Interviewer: The site on this Rhodobacterales mobilization protein has a glycine amid bulky helical residues, leaving a hollow in its surface. Here is the target: MSRTEKKIEALAREIEQKTSILSDLNRKAKEEQRRADTRRKIIYGAAFLAYANALPPEKSEKAFSGIHKHITNKKDRQFLEIADLTISK

And the starting 88-residue minibinder: MSKSVINFVKYQLSLIAGAAAEFPDAESKEFAAAINAKVDDPDFDAVKALEASESRSEEVGDNKDDPSDKEYLYGLAGTLGFMARSIQ

Computed backbone of the complex, before any changes:
Amino acid sequence: MSRTEKKIEALAREIEQKTSILSDLNRKAKEEQRRADTRRKIIYGAAFLAYANALPPEKSEKAFSGIHKHITNKKDRQFLEIADLTISK
Amino acid sequence: MSKSVINFVKYQLSLIAGAAAEFPDAESKEFAAAINAKVDDPDFDAVKALEASESRSEEVGDNKDDPSDKEYLYGLAGTLGFMARSIQ
Repeated sequence: MSRTEKKIEALAREIEQKTSILSDLNRKAKEEQRRADTRRKIIYGAAFLAYANALPPEKSEKAFSGIHKHITNKKDRQFLEIADLTISK
Repeated sequence: MSKSVINFVKYQLSLIAGAAAEFPDAESKEFAAAINAKVDDPDFDAVKALEASESRSEEVGDNKDDPSDKEYLYGLAGTLGFMARSIQ
């Protein structure tokens, strides 16, 4: 094996190692972003809960009704035990 | 306690369970499973579930080695406690 061939092989190994490290870092960064997104949802949800529960009962129910109109995913509505989006006339 | 408050607390707890389950360790996954068990319990008590989950999130955070993982679990614990106090 020539000196040039040995250098090529060594560089190929370095590239492989760095590519593996980069792949792991990208995966970890995506995981961290998902956690941050979930934490933001939890924080805003907790703030809404506090806001709504500080209102008198009638206004509190209006606050929940107001946001329920915008919850359109059927599984989410079923989990929250709120009525299907059916408009009574 | 209104049905809307109870259902919203269940939704928040399910989000937190999902966040905990994303960690690879058994303790974090057991924490997530315990939350989901409370949410599914026909005798669900929103305040007690939030308080128990607050304590458990803090304990799980104590056992994390990575400071950012500790901060994440402590943040969850703080928010759980805040919700519990807000609905009492």

How do they meet?

Designer: The binder's first and fourth helices lie against the target, with binder F8 over that glycine, G45. Target I42, L49 and F64 provide hydrophobic surface, and R34, R35 and R39 form a basic patch. Every structure and effect on binding here comes from a prediction model's assessment of the interface, not from measurement.

Interviewer: Replacements are always in the binder. What about F8Y, E71G and M83E?

Designer: F8 covers target G45, F48, L49 and F64, M83 meets A46 and L49, and E71 has no stable partner. The design ranks far worse, with no reliable placement. A charge against hydrophobic surface at 83 is a plausible cause, though glycine could also loosen the helix.

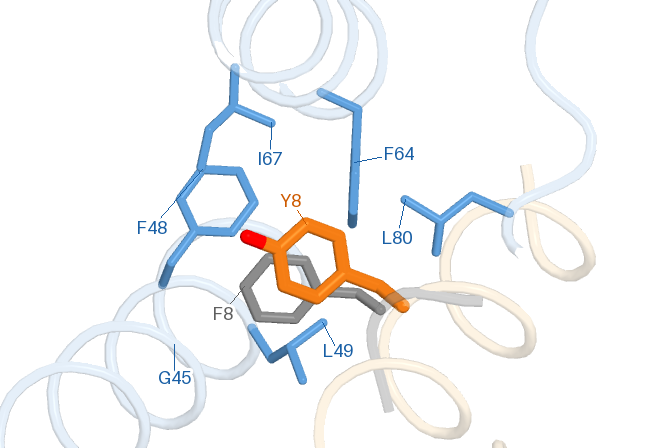
F8Y near target G45, F48, L49 and F64, with the old side chain gray, the new one orange and target residues blue. Dashes in these pictures mark polar contacts in a single prediction; the text goes by what most predictions agree on, which may be fewer bonds.

Interviewer: And F8Y with K3R and S86L?

Designer: Binder K3 grazes target E81, while S86 touches A50 and hydrogen-bonds to N53 through its backbone. This is expected to be a weaker binder. Y8 keeps its neighbors and bonds to G45's backbone, and L86 adds L49, but binder V9 loses L49. The contacts don't explain the decline.

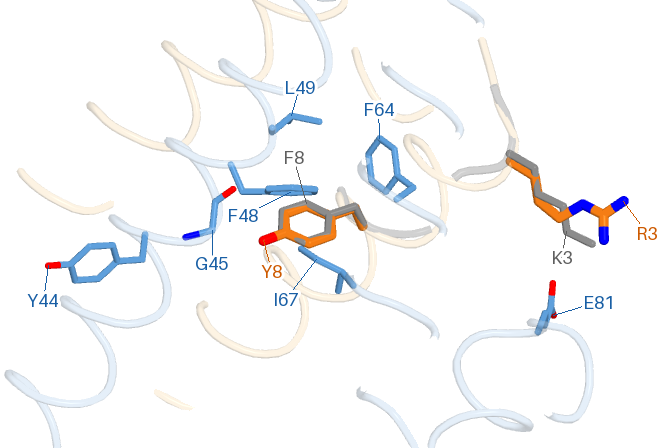
F8Y and K3R near target G45, F48, F64 and E81.

Interviewer: What happens with L15S, M83F and S86N?

Designer: L15 rests on target K41 and I42, while M83 and S86 cover A46, L49 and A50. The ranking is far worse, and the complex becomes uncertain. Serine may leave a gap, or a rigid ring may fit poorly at 83.

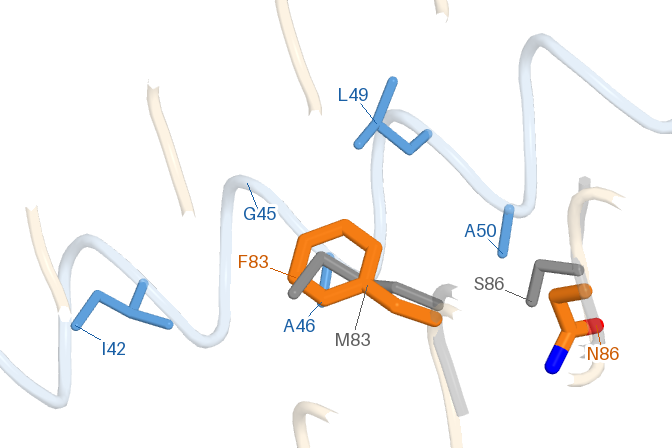
M83F and S86N near target A46, L49 and A50.

Interviewer: How about N7V, E71D and G75N?

Designer: N7 touches target L80 and E81 and bonds to L80's backbone. G75 skims R39, and E71 is unpaired. The design ranks far worse, without a dependable pose. Valine cannot make that side-chain bond, and asparagine might crowd R39.

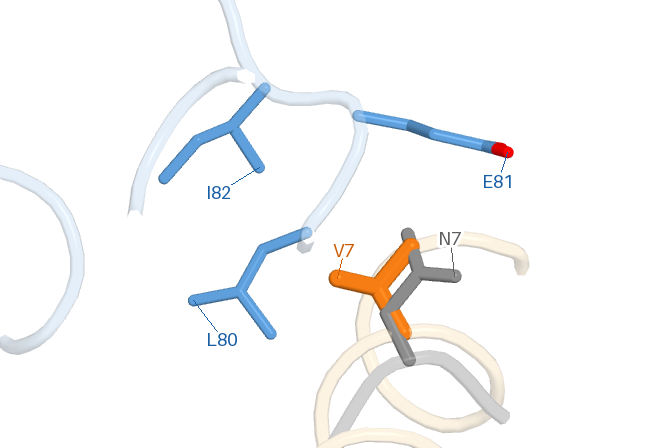
N7V near target L80, E81 and I82.

Interviewer: Take S4E, V5F and N7H.

Designer: S4 and V5 lean on target F64, S4 also bonds to E61, and N7 holds L80. Predicted binding is weaker. F5 reaches L49, A52 and N53, and H7 adds a bond to E81, while E4 loses the E61 bond. No cause stands out, but added contacts don't guarantee improvement.

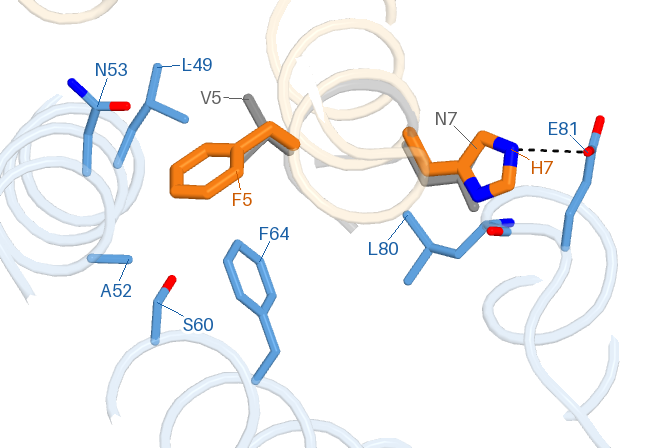
V5F and N7H near target L49, F64, L80 and E81.

Interviewer: What of F8L, F23E and I87S?

Designer: F8 covers the hollow, F23 lies against target R35, and I87 against L49. This ranks far worse, with no trustworthy arrangement. Trimming hydrophobic cover in several places at once may be too much.

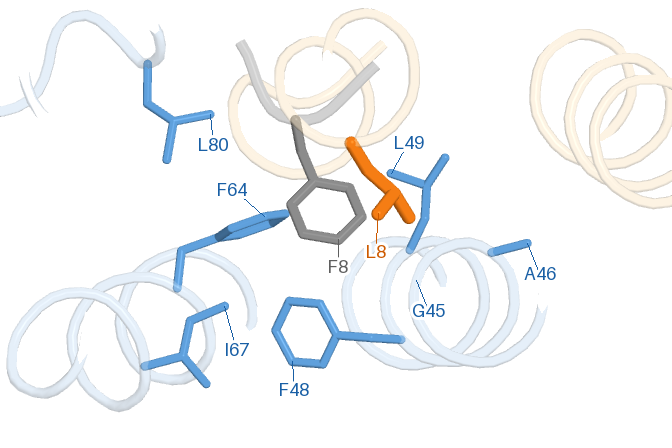
F8L, overlaid on the earlier pose, near target G45, F48, L49 and F64.

Interviewer: And S2R, I16N and E71D?

Designer: S2 bonds to target E61, I16 meets I42, and E71 has no partner. A much weaker binder is expected, and its position is unresolved. Asparagine probably suits I42 poorly, though aspartate could also weaken the fourth helix.

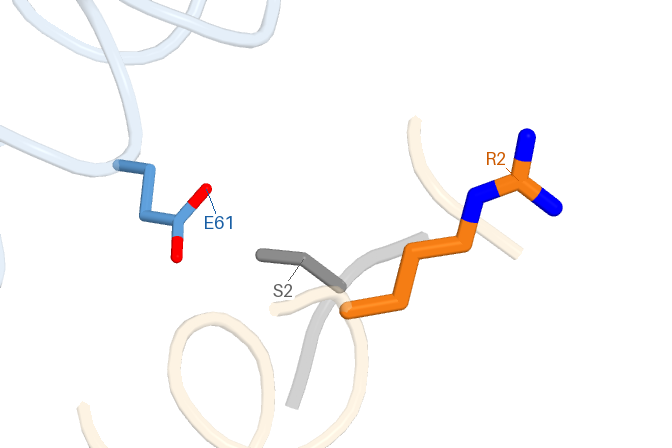
S2R near target E61.

Interviewer: How do L15Q, E22D and E71A fare?

Designer: L15 contacts target K41 and I42, E22 forms a salt bridge with R34, and E71 is free. The ranking is essentially unchanged, so the starting design remains the current lead. Q15 keeps only I42. D22 bridges both R34 and R35, while binder D69 loses R35, so gains and losses may cancel.

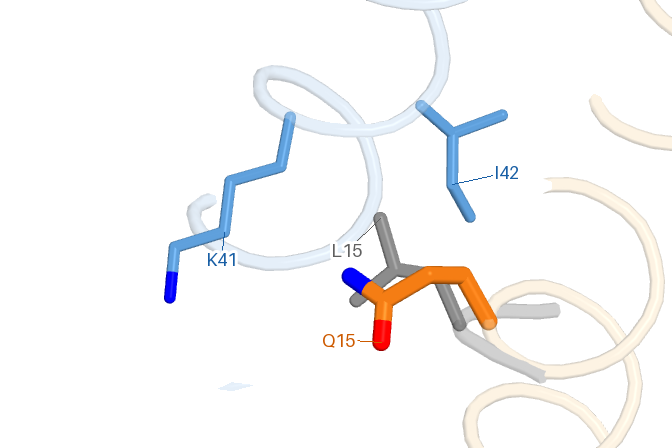
L15Q near target K41 and I42.

Interviewer: What about N7S, V39F and F82Y?

Designer: N7 bonds to target L80, V39 brushes target F79, and F82 covers A46 and A50. The design ranks about level. S7 keeps the L80 bond and Y82 keeps both alanines, which may offer enough continuity despite smaller losses, including binder V9's contact with L49.

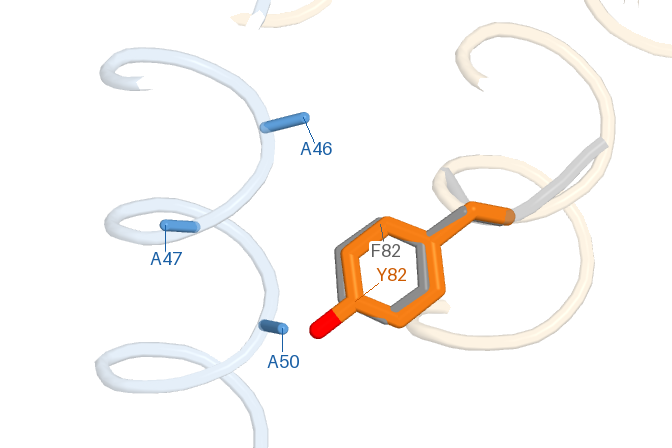
F82Y near target A46, A47 and A50.

Interviewer: Suppose F8L comes with A19F and F23L.

Designer: F8 spans target G45 to F64, A19 just reaches T38, and F23 rests on R35. Expected binding hardly moves. L8 retains F48 and L49, and F19 takes over R35 as L23 withdraws. Leucine is therefore tolerable at 8 in this company, perhaps because the new ring compensates.

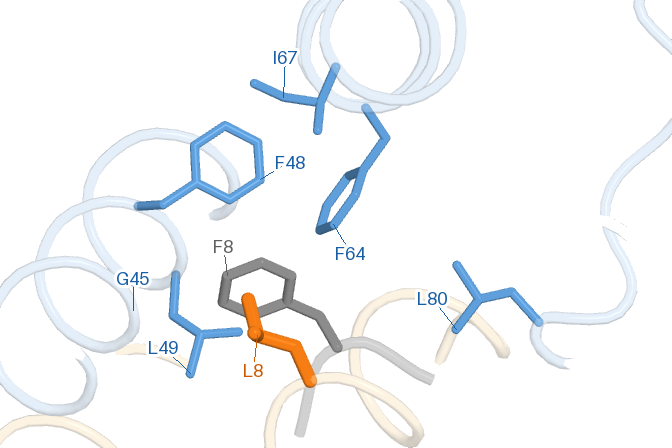
F8L near target G45, F48, L49 and F64.

Interviewer: And K10F, Y11I and A19S?

Designer: Y11 sits against target L80. K10 lightly touches F79 and E81, and A19 does likewise with T38. This ranks far worse. The binder adopts another pose, in which none of the new residues has a lasting contact. Losing the ring at 11 may unseat that end.

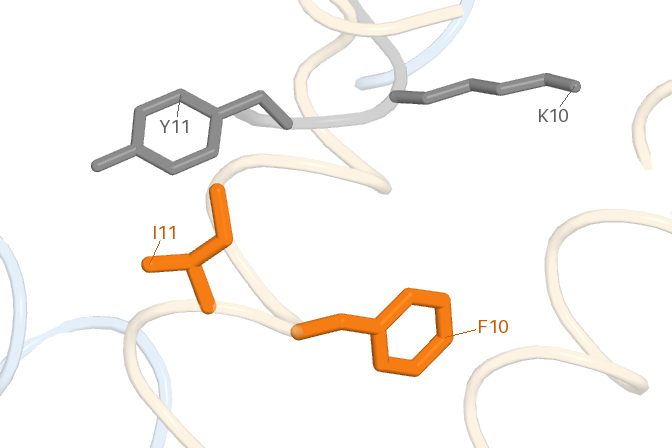
K10F and Y11I, with the old binder overlaid on the new pose and no target residue near enough to draw.

Interviewer: What follows from S4L, S86A and I87V?

Designer: S4 meets target E61 and F64, S86 meets A50 and N53, and I87 meets L49. The result ranks far worse and has no credible placement. Leucine may fit badly beside E61, or valine may fall short of L49.

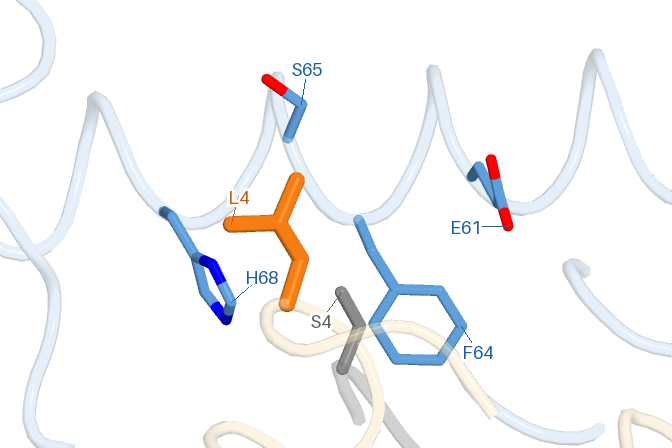
S4L near target E61, F64 and H68.

Interviewer: How about S4D, L15M and S86A?

Designer: S4 and S86 have those same partners, and L15 lies on target K41 and I42. This design ranks better and becomes the current lead. D4 keeps F64 without the E61 bond, A86 preserves serine's contacts, and M15 extends to T38. Methionine's reach and alanine's helix preference may help, but neither is isolated.

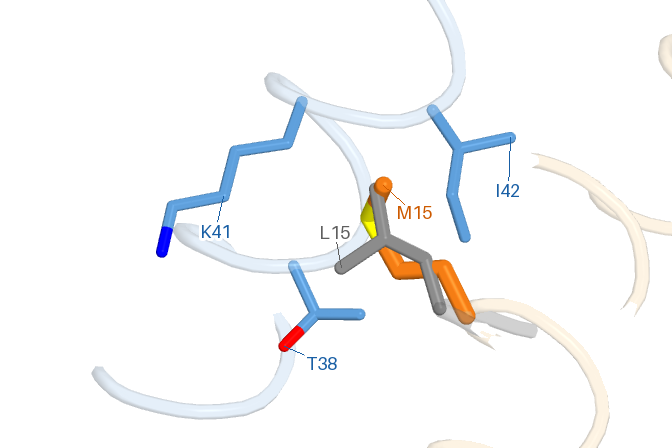
L15M near target T38, K41 and I42.

Interviewer: From there, what do D4Y, G75E and L76E do?

Designer: D4 touches target F64, G75's backbone bonds to R39, and L76 grazes R39 and I42. Predicted binding is much weaker, with no convincing pose. Acids near arginine sound attractive, but position 75 may lack room, and a charge at 76 could disturb hydrophobic packing.

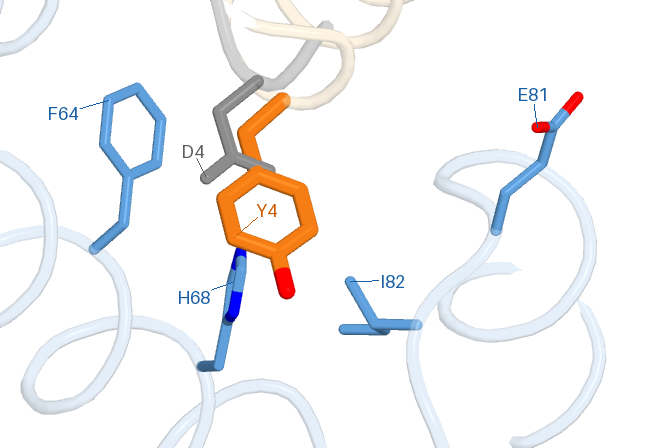
D4Y near target F64, H68 and E81.

Interviewer: And Y11F, S68K and T79D?

Designer: Y11 contacts target L80, S68 has no steady partner, and T79 bonds to R39 while touching I42. The design is expected to be a stronger binder and takes over as the current lead. F11 meets target D76, F79 and L80, K68 forms a salt bridge with E32, and D79 forms one with R39. Binder N7 gains a bond to E81, while M15 loses T38. Charge matching and broader ring contact probably contribute, in unknown shares.

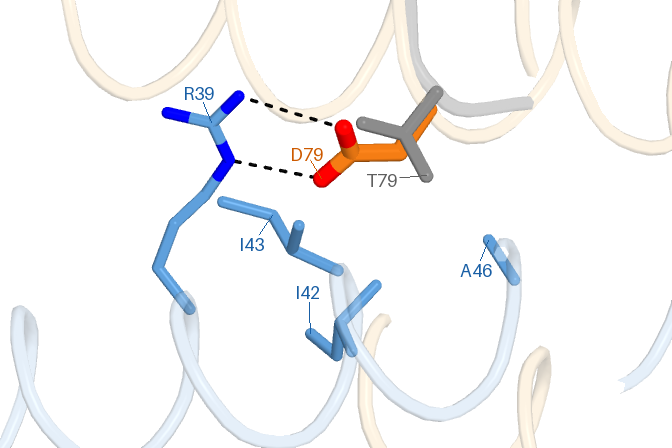
T79D near target R39, I42 and A46.

Interviewer: What about M1P, I6T and L76F?

Designer: M1 and I6 make no regular target contact, and L76 is at the fringe of R39 and I42. It ranks much the same, so the current lead stays. F76 settles onto I42, but binder Y72 loses its bond to R35's backbone, possibly an even trade.

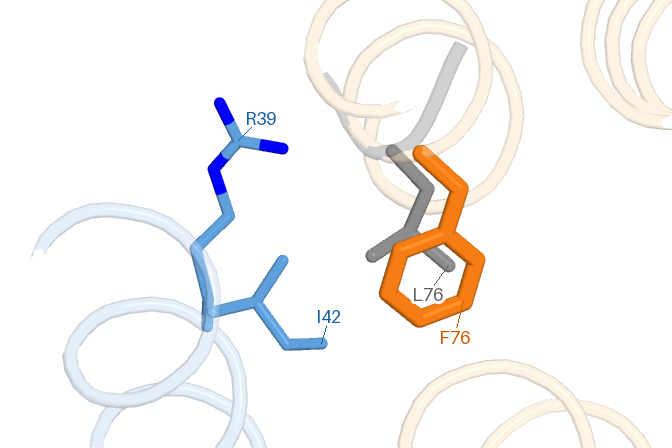
L76F near target R39 and I42.

Interviewer: And L76F with Q12Y and A20L?

Designer: Q12 touches target G45 and bonds to I42's backbone, A20 has no partner, and L76 is again peripheral. This ranks far worse. Y12 keeps the bond but shifts from G45 to I42 and A46. Binder N7 loses its E81 bond, and Y72 loses its R35 bond and R39 contact. Since L76F was tolerated before, bulk at 12 or 20 is the likelier cause.

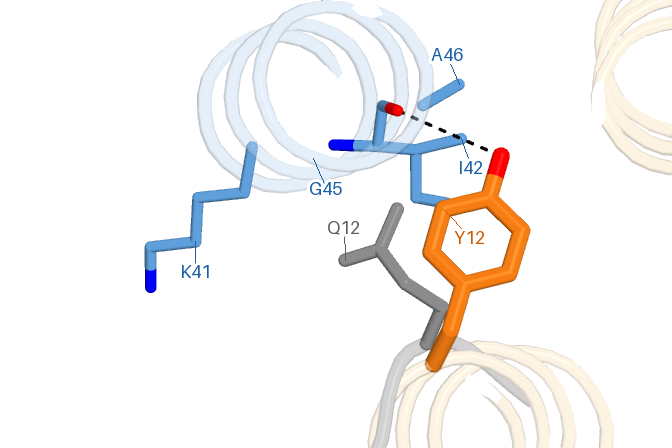
Q12Y near target K41, I42, G45 and A46.

Interviewer: Which design comes out best?

Designer: The one carrying S4D, L15M, S86A, Y11F, S68K and T79D. It ranks better than the start, with a confidently predicted interface: MSKDVINFVKFQLSMIAGAAAEFPDAESKEFAAAINAKVDDPDFDAVKALEASESRSEEVGDNKDDPKDKEYLYGLAGDLGFMARAIQ

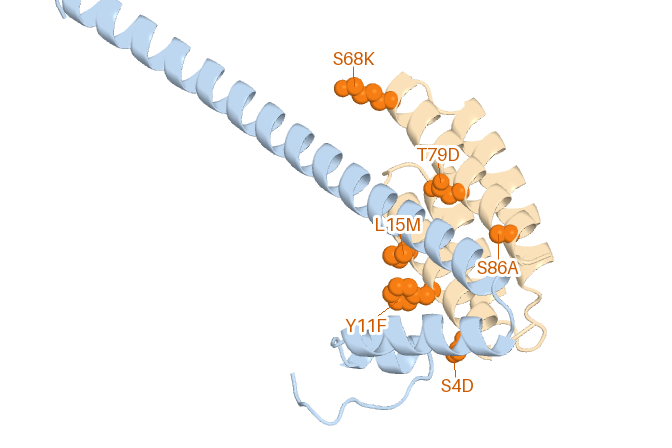
The final complex, with the target pale blue, the binder pale orange and side chains that differ from the start as orange spheres.

Interviewer: So what does this target want?

Designer: The predictions favor a hydrophobic core with matched charges beside it. Binder F8 covers target G45, F48, L49 and F64, and F11 meets F79 and L80. M15 and I16 rest on I42, while F82, M83, A86 and I87 cover A46, L49 and A50. Polar N7 and Q12 bond to the target's backbone. Binder acids at 22, 69 and 79 pair with R34, R35 and R39, Y72 lies along the arginines, and K68 pairs with E32.

They lean against polar residues at binder positions 16, 83 and 87, losing the ring at 11, bulk at 4 or 12, and any side chain at 75. Those cautions come from combined replacements, so they identify suspects rather than proven causes.